Q: The target is an Archease domain-containing protein from Bacteria candidate phyla: MKEAAGYDYFDVAADVGVKAWGPTLPEAFAQAGLGVFALMVEPASVDARESKEVSAQGESPETLLVNWLNECLYVHDIEGFVVSRIEFPVFEAQRLHSLLWGEDLDPARHRVGTVVKAATLHELRIGRADRGWEVRVILDI

The starting binder is a nanobody, numbered sequentially: QLQLVESGGGLVQAGGSMRLSCAASRNIFNYHTGWHRQAPGKQRELVAKIMDWVPIYADSVKGRFTISRDNTKNTVYLQMNSLKVEDTAVYYCAAALSLKARAYWGQGTQVTVSS

Predicted complex (target, then binder):
């Protein structure tokens, strides 16, 4: 039985797509973010020791998602932070505040994988599904 | 320099199972590895690939096929369950250091699914 919330991947030529779902839109967003991080660092190695706050705005759910994912990538790339759990203290139609739970990247403990350069609007989909919400986002890798 | 040898293909009835193996001539830990297939008159298509710890499947095989890798044996596997006639194809093992790098390919192994 498929979990009520989760993520999976799909192939896009020389890139990779994330498909994520959840009973609510914030949960689908959280799973999309976790799916992005799970390409870059092996998830089992990441402890949720501390948090980073990430805010984003967008005129639509699609731009909100992509803008937020790219802010999460900034935190990973520039601040050296790896994520294992995501919460949304604020989730509104055109803005959100998220808490990224994880820890500083430690090359001795964390296995690093694929570099994700950006989340893109290309063929981005957000919609209702049988058990809530589904999102699809293509990543530039 | 990297050589890939597929095995495990053959004839199987629809609804059956089969496991393909791909033996690599050296350690493939840092390689993206996967399986493609080509049916007569069709273009070669991705079946499954594994990027580090992340498996990715074509929609047509998701839930039926499982890719795995044993780094200690330098071997990539494709477990194929609930086989359909449309799964009939030559299956090729592939490995590359990145999705954009030139891939190494095996010789292929025939899988024939009869109804």
């Amino acid at each position: 039985m498929k979990e009520a919330a989760g993520y999976d991947y799909f192939d896009v030529a020389a890139d990779v797509g994330v498909k994520a779902w959840g009973p609510t839109l914030p949960e689908a967003f959280a799973q999309a973010g976790l799916g992005v991080f799970a390409l870059m660092v092996e998830p089992a190695s990441v402890d949720a020791r501390e948090s980073k706050e990430v805010s984003a705005q967008g005129e639509s759910p699609e731009t909100l998602l992509v803008n937020w994912l790219n802010e999460c990538l900034y935190v990973h790339d520039i601040e050296g932070f790896v994520v294992s759990r995501i919460e949304f203290p604020v989730f509104e139609a055109q803005r959100l505040h998220s808490l990224l739970w994880g820890e500083d990247l430690d090359p001795a403990r964390h296995r690093v994988g694929t570099v994700v350069k950006a989340a893109t609007l290309h063929e981005l989909r957000i919609g209702r599904a049988d058990r809530g919400w589904e999102v699809r986002v293509i990543l530039d890798i | 320099q990297l050589q890939l040898v597929e095995s495990g293909g053959g004839l199987v009835q629809a609804g059956g199972s089969m496991r393909l193996s791909c033996a690599a001539s050296r350690n493939i830990f840092n390689y993206h590895t996967g399986w493609h297939r080509q049916a007569p008159g069709k273009q070669r298509e991705l079946v499954a690939k594994i990027m580090d710890w992340v498996p990715i499947y074509a929609d047509s095989v998701k839930g039926r096929f499982t890719i795995s890798r044993d780094n200690t044996k330098n071997t990539v596997y494709l477990q194929m369950n609930s086989l359909k006639v449309e799964d009939t194809a030559v299956y090729y093992c592939a490995a590359a250091l990145s999705l954009k790098a030139r891939a190494y390919w095996g010789q292929g192994t025939q899988v024939t699914v009869s109804s």

A: Nothing here is measured; all structures and effects on binding are predictions.

Q: Would M51A with W53Y in the binder help or hurt the interaction?

A: Hurt badly, by prediction. In the starting CDR2, M51 rests against target V16 and T114, while W53 hydrogen-bonds to the target's A38 backbone and contacts M40 through P43 and R111 through G113. The variant cannot be placed reliably. Smaller side chains may leave these surfaces uncovered, but neither substitution can be blamed alone.

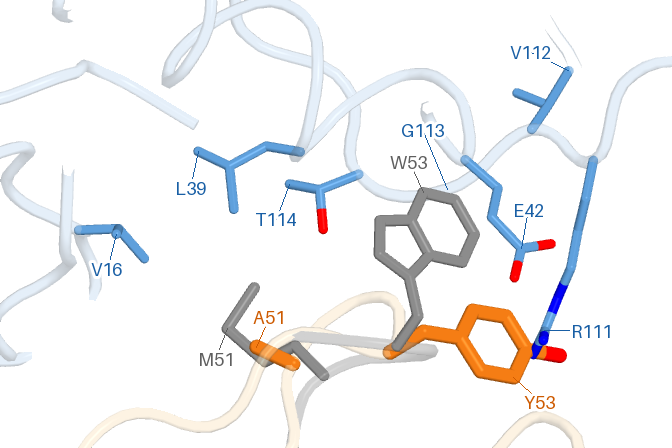
M51A and W53Y, overlaid on the earlier pose near target V16, L39, E42 and R111 through T114, with old side chains gray, new ones orange and target residues blue. Throughout, dashed lines are the polar contacts of just the one model drawn; some don't hold up in repeat predictions, and the text doesn't count them.

Q: Would the binder bind better or worse after F29A?

A: Better, the model says, making this the running best. F29 in CDR1 leans on target R111, whereas alanine has no stable partner. Binder L99 gains contact with target D15, but the contacts don't clearly explain the improvement.

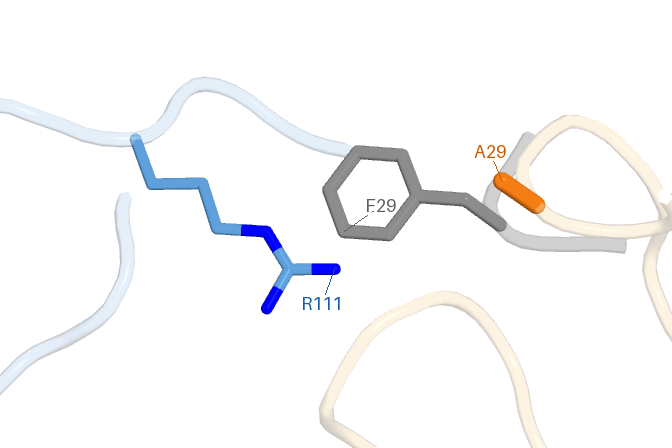
F29A beside target R111.

Q: What happens to binding if we go with K100R?

A: Predicted binding is roughly unchanged, so lysine stays. Either CDR3 residue hydrogen-bonds to the target's I141 backbone and sits near the similarly charged K117. Arginine gives up packing against target A14, and some against D11 and D15 goes elsewhere, apparently at little cost.

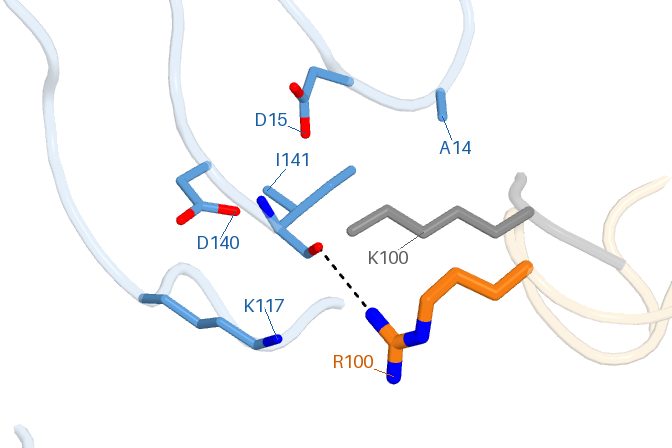
K100R among target A14, D15, K117, D140 and I141.

Q: I need a binder at least as good as the running best. Does D52L clear that bar?

A: Yes, it about matches it in the predictions, without replacing it. D52 in CDR2 only grazes target R111, G113 and T114. Leucine settles against G113, but that contact and removing the charge seem insufficient for a gain.

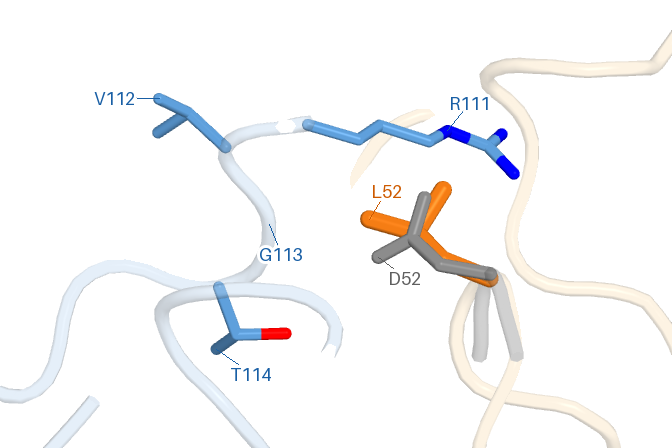
D52L beside target R111 through T114.

Q: Would D52F help or hurt?

A: It is predicted to help, and joins F29A in the running best. Phenylalanine covers target G113 and T114, though binder M51 loses target V16. Since leucine brings no gain, a broad, flat ring probably suits the backbone around this glycine better.

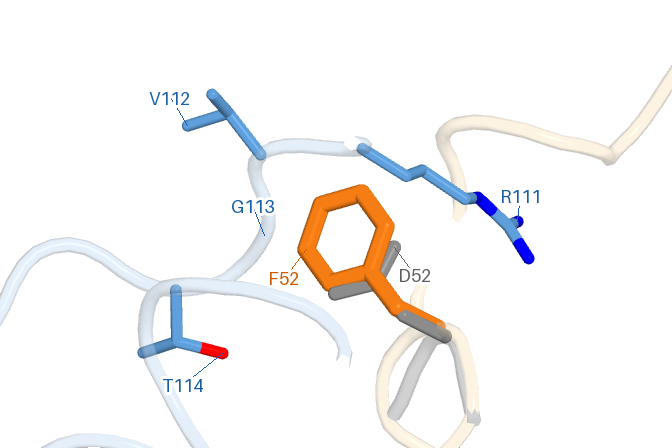
D52F beside target R111 through T114.

Q: Would binding be better or worse after H32Y with P55T?

A: Better, as modelled, and both carry forward. H32 in CDR1 has no lasting contact, while tyrosine touches target T114 and hydrogen-bonds to it. P55 in CDR2 brushes target Y9, and threonine holds on to nothing. Binder M51 also regains target V16, and binder K100 gains a salt bridge to D15. Tyrosine has the more visible role, but the pair shares the credit.

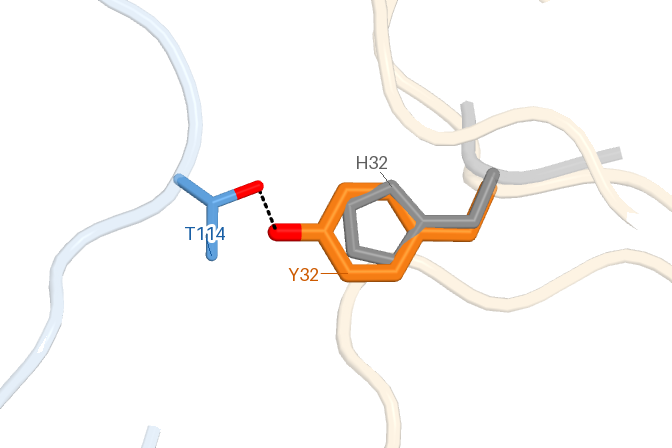
H32Y beside target T114.

Q: What happens if we go with I56H?

A: Predicted binding gets far weaker. I56 in CDR2 spans the target's strand residues Y9, F10, D11 and V16. Histidine hydrogen-bonds to the Y9 backbone but packs only against F10, while binder L46 loses target D11 and binder M51 loses T114. The new bond seems a poor trade for a branched, nonpolar fit.

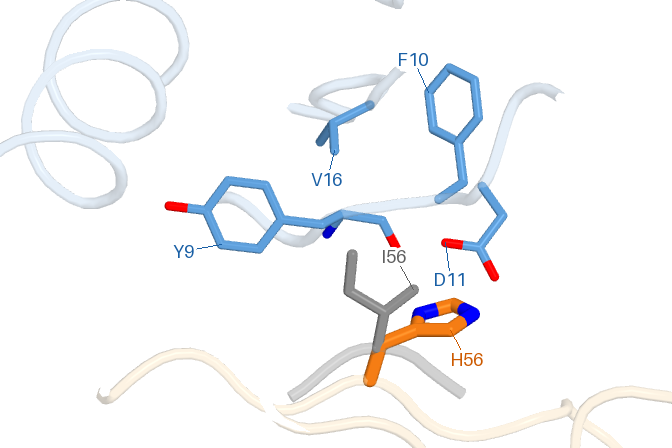
I56H among target Y9, F10, D11 and V16.

Q: Is the F52Y variant at least as good as the running best?

A: Yes, it is expected to match it, though phenylalanine stays. Both rings lie against target G113 in this background, so the extra hydroxyl appears to add little.

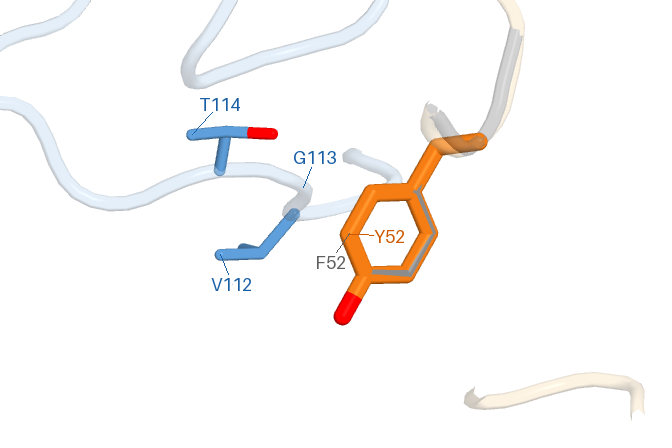
F52Y beside target V112, G113 and T114.

Q: Would Y32N with V54N help or hurt?

A: Hurt, the model suggests. N32 lacks tyrosine's hydrogen bond and packing with target T114. V54 in CDR2 contacts target Y9 and L39; asparagine keeps Y9 but trades L39 for a hydrogen bond to the A38 backbone. Binder I56 and L99 also lose contacts. Shorter reach at 32 or polarity at 54 could be responsible.

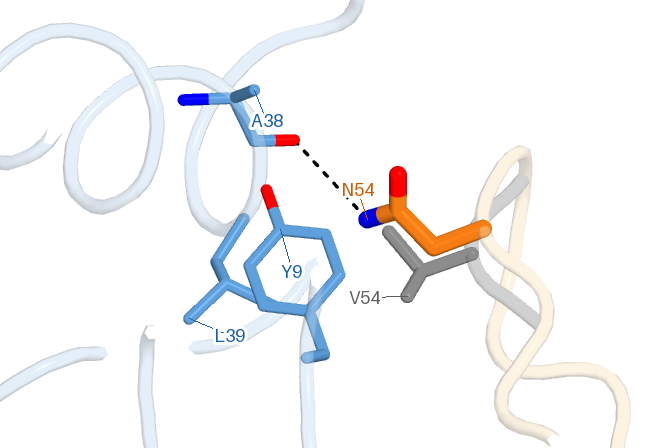
V54N among target Y9, A38 and L39.

Q: Would the binder do better or worse after M51Y?

A: Worse, by prediction. Methionine nestles against target V16 and T114, whereas tyrosine only skims them and L39. Binder I56 loses target V16, and binder L99 loses A14 and D15. A rigid ring may fit poorly where a flexible chain can adapt.

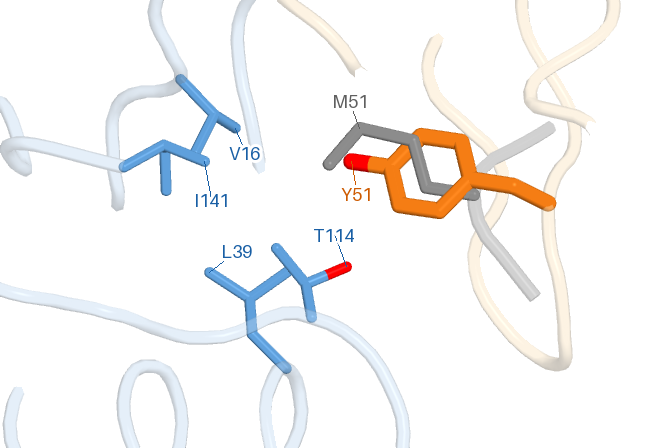
M51Y among target V16, L39, T114 and I141.

Q: What happens to binding with Y32Q and M51N?

A: It is computed to get much weaker, with no dependable binding arrangement. Both original residues contact target T114, and methionine also reaches V16. Polar amides plausibly cannot replace that packing, though their separate effects are unknown.

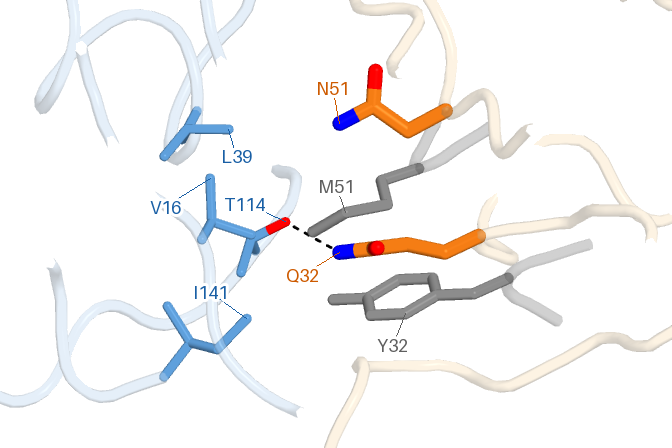
Y32Q and M51N near target V16, L39, T114 and I141.

Q: Does K100M clear the bar set by the running best?

A: No, it is predicted to fall short. Lysine now touches target A14 and forms salt bridges with D15 and D140, while methionine merely grazes A14. Given that arginine is tolerated in an earlier background, positive charge is probably what matters.

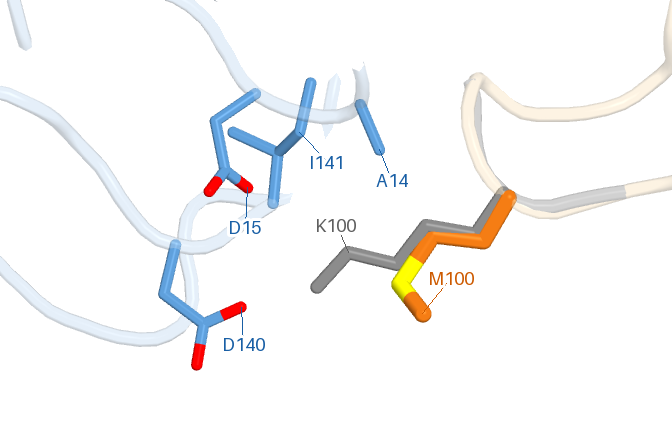
K100M among target A14, D15, D140 and I141.

Q: Would Y32R help or hurt the interaction?

A: Hurt, according to the model. Arginine keeps neither the hydrogen bond nor the packing with target T114. Binder M51 also loses T114, and binder K100 its salt bridge to D15. Length and hydrogen-bonding ability apparently don't replace tyrosine's ring and hydroxyl.

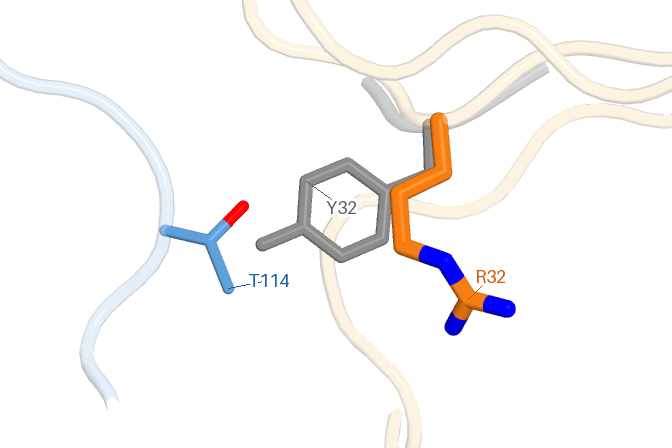
Y32R beside target T114.

Q: Would binding be better or worse after F52V with V54D?

A: Far worse in the predictions, which yield no trustworthy pose. The variant removes the ring over target G113 and puts a charge where valine meets target Y9 and L39. Burying aspartate is often costly, but either substitution could contribute.

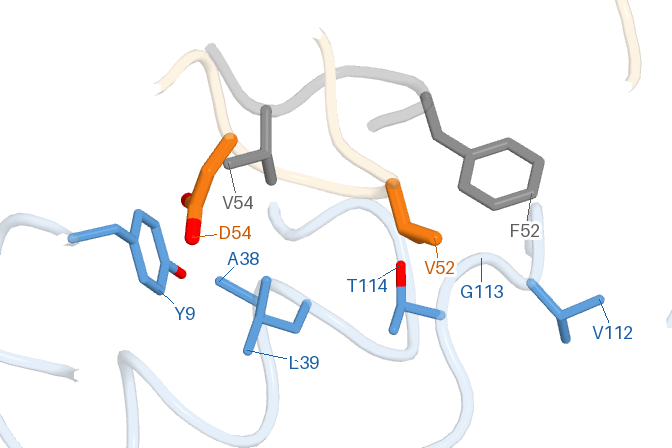
F52V and V54D, overlaid on the earlier pose near target Y9, A38, L39 and V112 through T114.

Q: What happens if we go with L99V?

A: Nothing much; modelled binding is similar, and leucine stays. L99 in CDR3 contacts target A14, D15 and I141, and the shorter valine keeps A14 and I141, which may suffice. Binder M51 and I56 both lose target V16, so that contact alone seems dispensable.

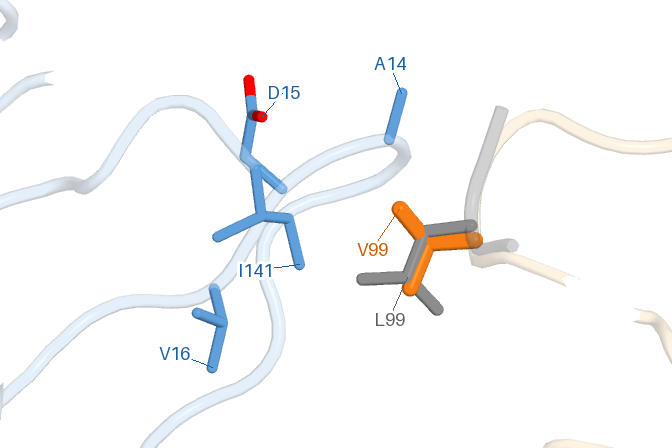
L99V among target A14, D15, V16 and I141.

Q: Does the W53K variant at least equal the running best?

A: No, its predicted binding falls far short, and its placement is uncertain. Tryptophan hydrogen-bonds to the target's A38 backbone and spans M40 through E42 and R111 through G113. A slender, charged lysine probably cannot fill that space.

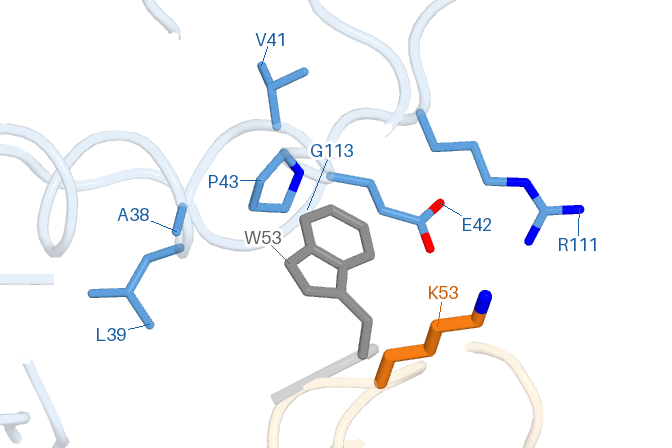
W53K, overlaid on the earlier pose near target A38, L39, V41, E42, P43, R111 and G113.

Q: Which design comes out best overall?

A: The one carrying F29A, H32Y, D52F and P55T. It is predicted to bind far better than the start, with moderate confidence in its interface: QLQLVESGGGLVQAGGSMRLSCAASRNIANYYTGWHRQAPGKQRELVAKIMFWVTIYADSVKGRFTISRDNTKNTVYLQMNSLKVEDTAVYYCAAALSLKARAYWGQGTQVTVSS

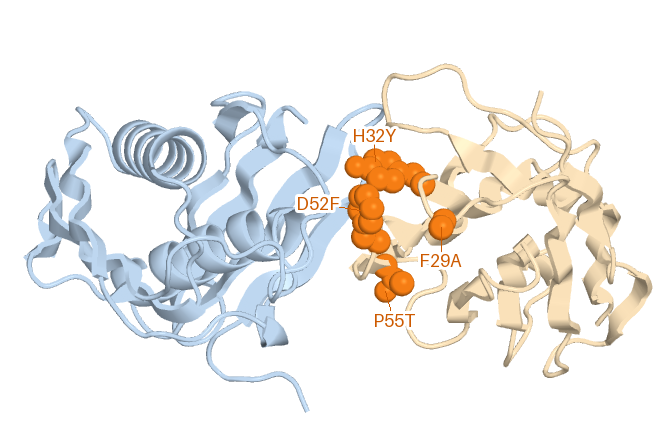
The final complex, with the target pale blue, the binder pale orange and side chains differing from the start as orange spheres.

Q: What does this target want from a binder?

A: The predictions favor a largely nonpolar CDR2: flexible M51 against target T114, phenylalanine or tyrosine at 52 over G113, W53 between the target's two loops, and branched I56 across Y9 through D11. Binder V54 seems suited to target Y9 and L39, though it is only changed alongside other positions.

Around that core, they favor tyrosine at 32 reaching target T114, alanine over phenylalanine at 29, leucine or valine at 99, and a positive charge at 100 near target D15 and D140. Binder K49 and K62 form modelled salt bridges with target D11 and D8, but their importance is untested.

They argue against tyrosine at 51, lysine at 53, histidine at 56, arginine at 32 and uncharged methionine at 100, and suggest caution in trading nonpolar packing for a new hydrogen bond.